Researcher: The surface this nanobody covers is mostly helical, with hydrophobic side chains lying among charged ones. It belongs to an ATP-cone domain-containing protein from Brevibacillus.

The target sequence is: MSQETNRSLSDKFSAICRRAAEGDPVARAVKTITEALLEGRISEEQLRQISEVSKQEGVGAAYSLFIDFYKQSQPEEAS

The starting nanobody is: QVQLVESGGGLVQPRGSLRLSCAASGFTISNAVMSWYRQAPGKEREMVSTIIPFLNVINYSDSVKGRFTISRDNAKNTVYLHMNSLKPEDTAVYYCNAKLRGREPWGQGTQVTVSS

Predicted structure:
Amino acid sequence: MSQETNRSLSDKFSAICRRAAEGDPVARAVKTITEALLEGRISEEQLRQISEVSKQEGVGAAYSLFIDFYKQSQPEEAS
Amino acid sequence: QVQLVESGGGLVQPRGSLRLSCAASGFTISNAVMSWYRQAPGKEREMVSTIIPFLNVINYSDSVKGRFTISRDNAKNTVYLHMNSLKPEDTAVYYCNAKLRGREPWGQGTQVTVSS
């Protein structure tokens, strides 16, 4: 059994969660966008587009694009 | 098929440096939470560093902060761990890990040995 139990995302996110709780708006955006990706509310292609906008226009523009995608999304497709 | 392959481990003297590489295939690293973990003999595997796909936000364990640097090269689809000021306590197998939607692949690991 080489595959062990999945670790909580809290190990990976600990610093960003702390910064978000302290009121850092960039940390909040990063946490929210990443969680949406892992929950399936945005796709990998949508993340790629959000990331590209962030590189070219900054986090605010990227977050606006994320919100547009999120509003159009459905919770993980299920019957 | 999603795969991670680590390389760059070896034997190094204290206060030396190494660069580990993690080449990814089957997915784009900018879409994943990429991490380095390590496991020393007799110890539990521990997180060393993580880079989050949006904005390259980085987290380090306290034991490596200031000495190790995680980075990625999207063109080569590769994540690096730059290790400086190495100590015998850094001796471990270093694993690359990715968290994707519904998947969490691991590499097979690369041995780092810091001899006194």

Modeller: Every structure and binding outcome here is a prediction from a modelled interface, not a measurement. Numbering runs sequentially along each chain, without an antibody scheme. Each candidate is compared with the parent sequence, meaning the best design so far.

Researcher: Does the valine 33 to serine candidate hold on to the target more tightly?

Modeller: Seemingly not; its predicted grip loosens. Val33 in CDR1 rests against the target's Lys12 and Phe13. The serine candidate cannot be placed reliably, but a small polar group probably gives up useful hydrophobic contact.

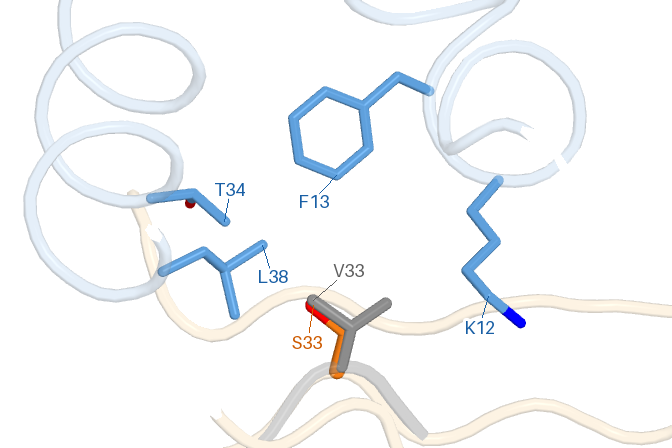
Valine 33 to serine, overlaid on the parent's pose, with the old side chain gray, the new one orange, and target Lys12 and Phe13 blue. Only one of the repeated predictions is pictured each time, with dashes for its possible hydrogen bonds; only those that persist from model to model count as bonds in the text.

Researcher: Can you tell me whether lysine 99 to leucine improves or worsens binding?

Modeller: It greatly improves predicted binding, and this becomes the parent sequence. Lys99 in CDR3 touches the target's Leu9 and Leu38; leucine keeps both and adds Lys12. It plausibly suits those hydrophobic neighbours while removing a positive charge near the target's lysine.

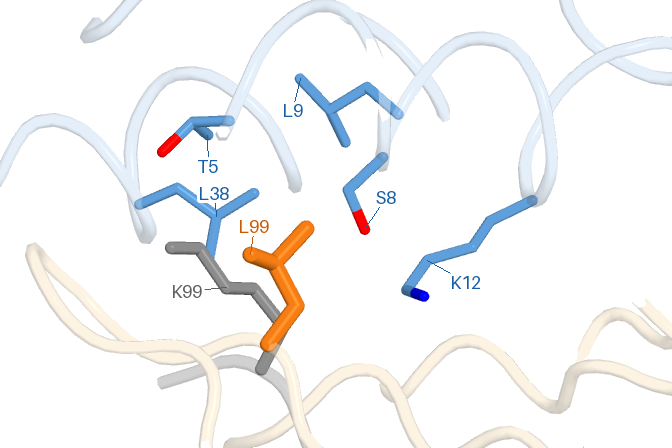
Lysine 99 to leucine, beside target Leu9, Lys12 and Leu38.

Researcher: Does serine 35 to tyrosine make the nanobody less effective at binding?

Modeller: Yes, far less effective, by prediction. Ser35 in CDR1 only grazes the target's Lys12. No dependable arrangement emerges with tyrosine, whose ring may be too large for the space.

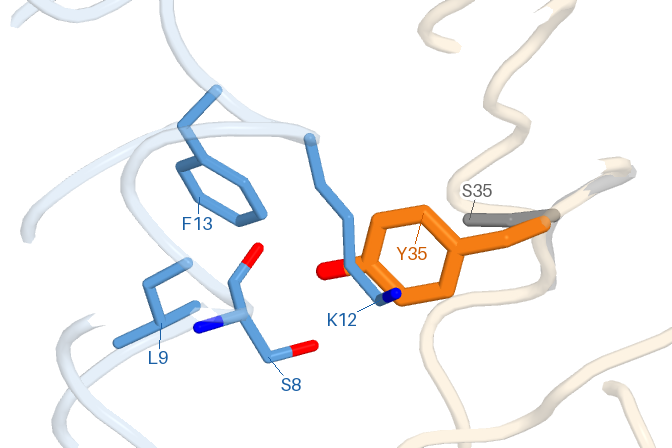
Serine 35 to tyrosine, overlaid on the parent's pose near target Lys12 and Phe13.

Researcher: Does arginine 101 to serine give a tighter hold?

Modeller: Apparently not; the modelled hold weakens. Arg101 in CDR3 lies against the target's Leu38 and Gly40. Serine still touches Leu38 and hydrogen-bonds to its backbone, but loses Gly40. The new bond seems not to repay the shorter reach.

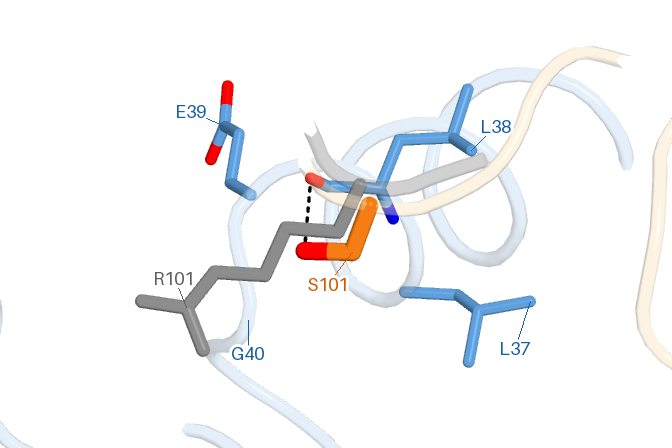
Arginine 101 to serine, beside target Leu38, Glu39 and Gly40.

Researcher: Does serine 35 to proline improve or worsen binding?

Modeller: It worsens predicted binding sharply. Serine's light contact with target Lys12 gives way to an uncertain complex. Proline lacks a backbone hydrogen-bond donor and may distort the nanobody's strand.

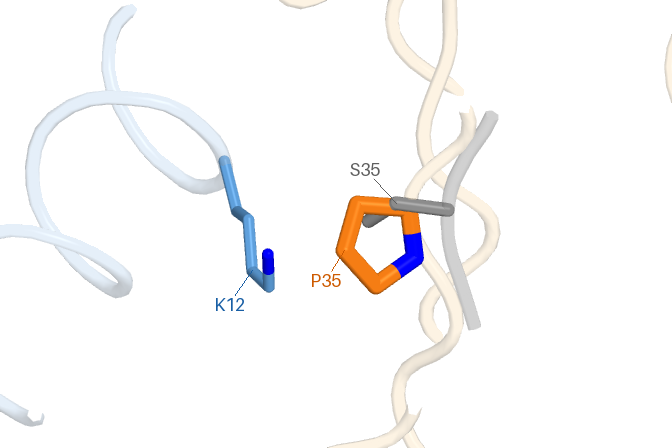
Serine 35 to proline, overlaid on the parent's pose near target Lys12.

Researcher: Does asparagine 97 to glutamine render the binder less effective?

Modeller: Yes, it is expected to be much less effective. Asn97 in CDR3 hydrogen-bonds to the target's Lys12. Glutamine's contacts are unclear, but its extra carbon could carry the same amide out of position.

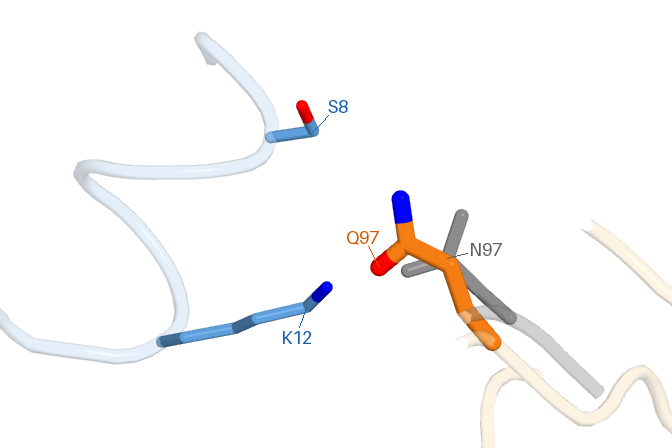
Asparagine 97 to glutamine, beside target Ser8 and Lys12.

Researcher: Does the asparagine 97 to aspartate candidate grip more tightly?

Modeller: Seemingly not; its computed grip loosens greatly. Aspartate might look like a natural partner for target Lys12, yet no trustworthy placement results. Together with glutamine, this suggests that the hydrogen-bonding site needs both asparagine's length and its neutral amide.

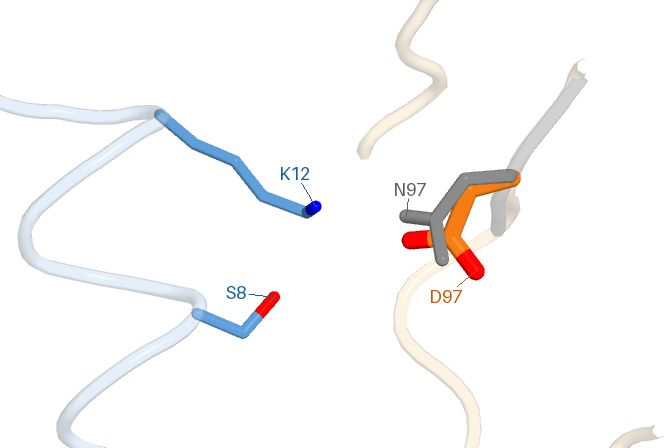
Asparagine 97 to aspartate, overlaid on the parent's pose near target Ser8 and Lys12.

Researcher: Can you tell me whether leucine 99 to isoleucine helps or harms binding?

Modeller: It harms predicted binding severely. Leucine fits against the target's Leu9, Lys12 and Leu38, whereas the isoleucine candidate has no clear docking arrangement. Isoleucine branches closer to the backbone, so shape probably matters alongside hydrophobicity.

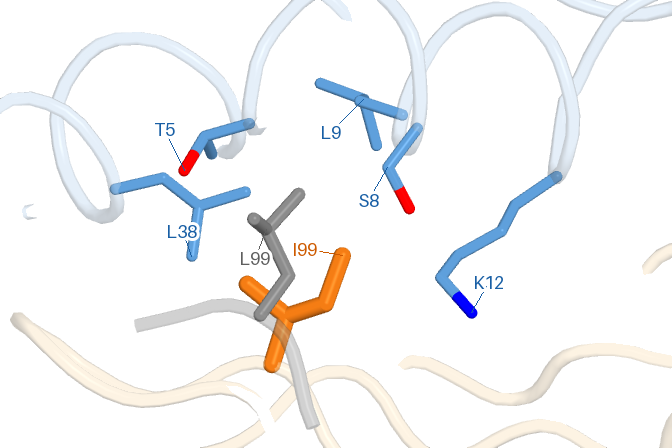
Leucine 99 to isoleucine, beside target Leu9, Lys12 and Leu38.

Researcher: Does leucine 55 to arginine leave the binder less effective?

Modeller: Yes, far less in the prediction. Leu55 in CDR2 touches the target's Val59. Where arginine would sit is uncertain, but a long, charged side chain likely suits this hydrophobic spot poorly.

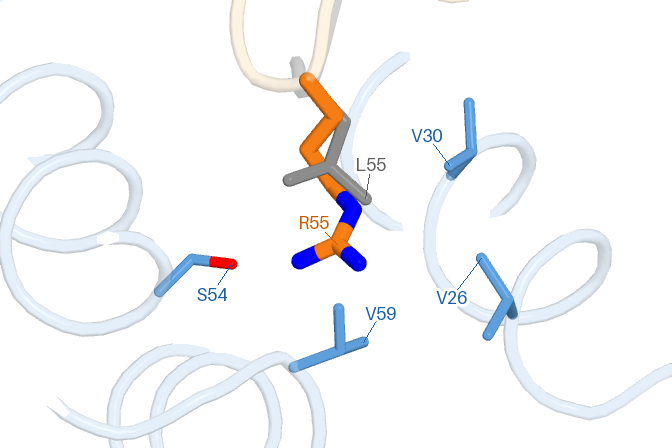
Leucine 55 to arginine, overlaid on the parent's pose near target Val30, Ser54 and Val59.

Researcher: Does the asparagine 31 to arginine candidate hold on more tightly?

Modeller: Seemingly yes; predicted binding improves, and the mutation joins Leu99 in the parent sequence. Asn31 in CDR1 touches and hydrogen-bonds to the target's Glu44. Arginine forms a salt bridge with that glutamate, reaches target Leu47 and hydrogen-bonds to the backbone of target Ile42. Length and charge probably both help. Other contacts shift too: the binder's Phe54, for example, gains target Leu37 and stops pressing against Val30 and Ser51.

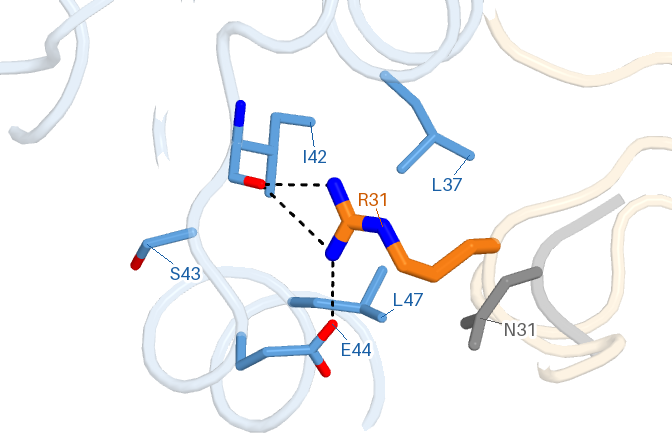
Asparagine 31 to arginine, beside target Ile42, Glu44 and Leu47.

Researcher: Is binding improved or worsened by isoleucine 58 to threonine?

Modeller: Greatly worsened, according to the prediction. Ile58 in CDR2 merely brushes the target's Phe13, and threonine makes no lasting contact. Elsewhere, the binder's Ile52 regains target Val30, but Arg31 loses its hydrogen bond to target Ile42, Phe54 leaves target Leu37, and Leu55 loses its backbone hydrogen bond to target Ser54. Isoleucine may therefore support the binding loops.

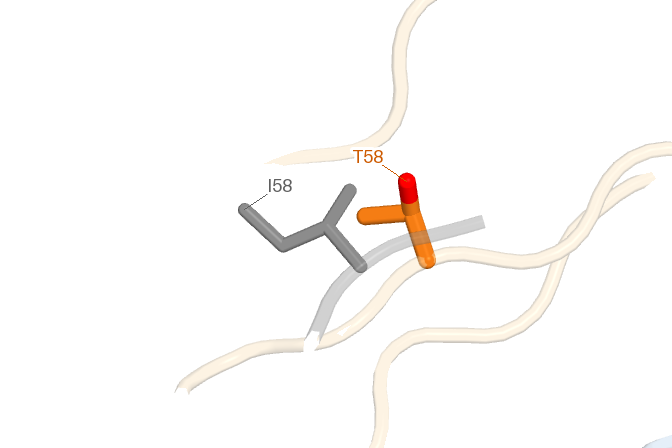
Isoleucine 58 to threonine, with no target residue close enough to draw.

Researcher: Does arginine 101 to phenylalanine make binding less effective?

Modeller: Yes, modelled binding falls steeply. Arginine now runs along the target's Leu38, Glu39 and Gly40, while the phenylalanine candidate's position remains unresolved. With serine also falling short, this acidic edge seems to prefer a long, flexible, positive side chain.

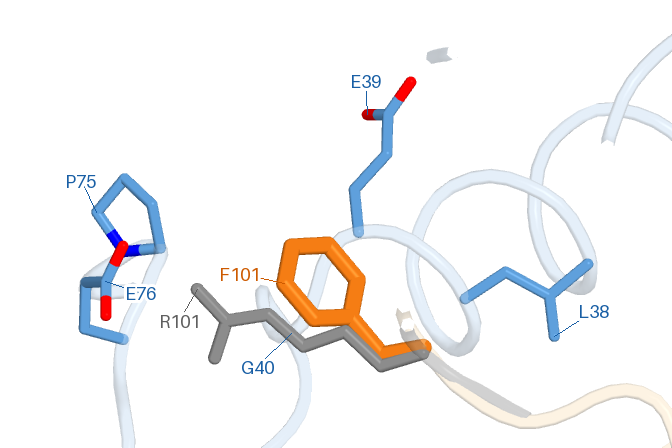
Arginine 101 to phenylalanine, overlaid on the parent's pose near target Leu38, Glu39, Gly40 and Glu76.

Researcher: Does proline 53 to valine tighten the hold?

Modeller: Seemingly yes, by a large predicted margin, so it joins Arg31 and Leu99 in the parent sequence. Neither residue at this CDR2 position touches the target consistently, so contacts do not explain the gain. Removing proline's backbone constraint might let the neighbouring Ile52 and Phe54 settle better.

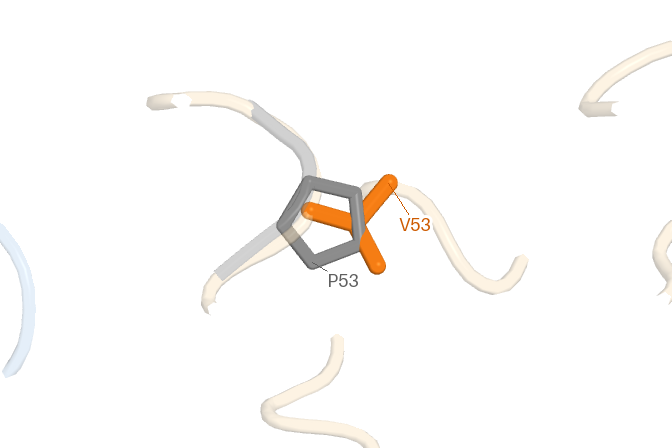
Proline 53 to valine, with no target residue close enough to draw.

Researcher: Can you tell me whether valine 33 to methionine improves or worsens binding?

Modeller: It makes predicted binding much worse. Valine now touches only Lys12 on the target; methionine adds Leu9, Phe13 and Thr34. The binder's Ser35 gains a hydrogen bond to target Lys12, but Leu99 loses target Leu9. Despite making more contacts, methionine may crowd a space that serine underfills.

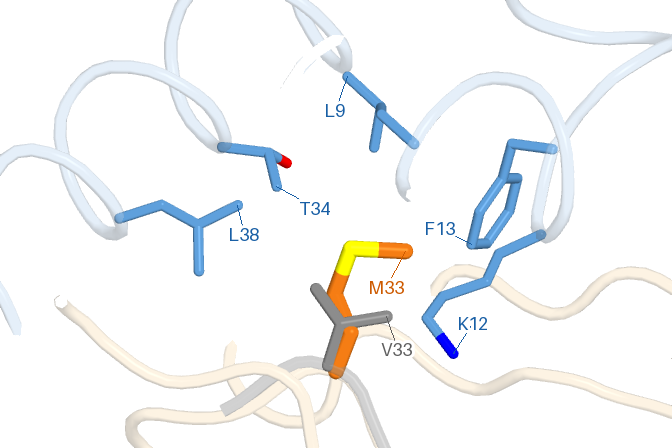
Valine 33 to methionine, beside target Leu9, Lys12, Phe13 and Thr34.

Researcher: Does asparagine 59 to aspartate render the binder less effective?

Modeller: Yes, less effective as modelled. Asn59 in CDR2 touches target Phe13 and hydrogen-bonds to the backbone of target Lys12. Aspartate keeps the contact but loses the bond, probably because it cannot donate a hydrogen. The binder's Thr50 bonds to that backbone instead and Leu55 gains target Val30, while Val33 loses target Lys12.

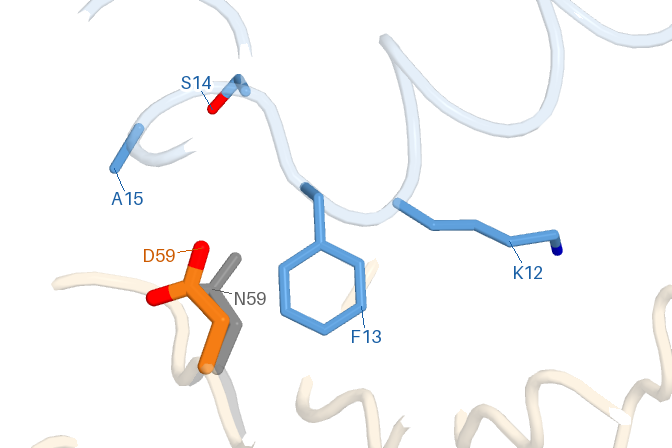
Asparagine 59 to aspartate, beside target Lys12 and Phe13.

Researcher: Does the leucine 99 to lysine candidate hold on more tightly?

Modeller: Seemingly not; its predicted grip loosens. Leucine now contacts the target's Thr5, Ser8, Leu9, Lys12 and Leu38, and lysine keeps only Ser8 and Leu38. The binder's Ser35 gains a hydrogen bond to target Lys12, but Val33 leaves that residue and Tyr37 loses its bond to target Asp11. Leucine's advantage appears to persist alongside the later mutations.

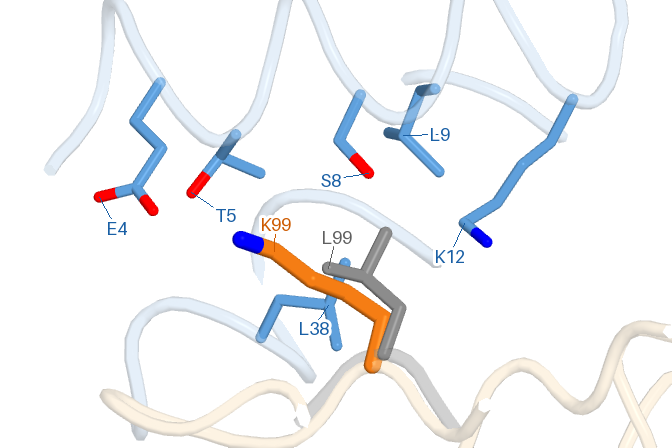
Leucine 99 to lysine, beside target Thr5, Ser8, Leu9, Lys12 and Leu38.

Researcher: Which design comes out best overall?

Modeller: The one combining lysine 99 to leucine, asparagine 31 to arginine and proline 53 to valine. It is predicted to bind far better than the starting nanobody, with a confidently modelled interface.

Its sequence is: QVQLVESGGGLVQPRGSLRLSCAASGFTISRAVMSWYRQAPGKEREMVSTIIVFLNVINYSDSVKGRFTISRDNAKNTVYLHMNSLKPEDTAVYYCNALLRGREPWGQGTQVTVSS

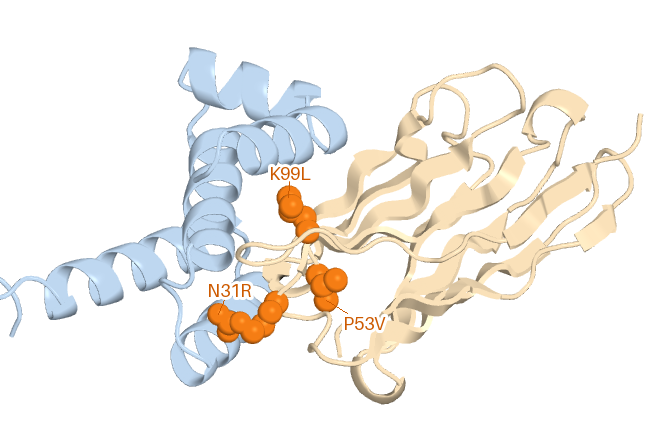
The whole final complex, with the target pale blue, the binder pale orange and the mutated side chains as orange spheres.

Researcher: What does this target want from a binder?

Modeller: The predictions favor a close fit around the target's Lys12. The binder's Tyr37 and Asn97 hydrogen-bond to it, Asn59 bonds to its backbone, and Glu104 supplies a salt bridge. Beside them, a compact valine suits position 33 and leucine suits 99.

The binder's hydrophobic Ile52, Phe54, Leu55 and Val57 cover the target patch around Phe13, Val30, Ile33 and Leu37, perhaps with indirect support from Val53 and Ile58. Arginine is favored at 31, facing target Glu44, and at 101, alongside target Glu39.

In the binder, the predictions argue against positive charge at 55 or 99, tyrosine or proline at 35, a smaller polar or longer side chain at 33, and aspartate at 59 or 97. Even mild-looking swaps, such as glutamine at 97 or isoleucine at 99, carry large predicted costs.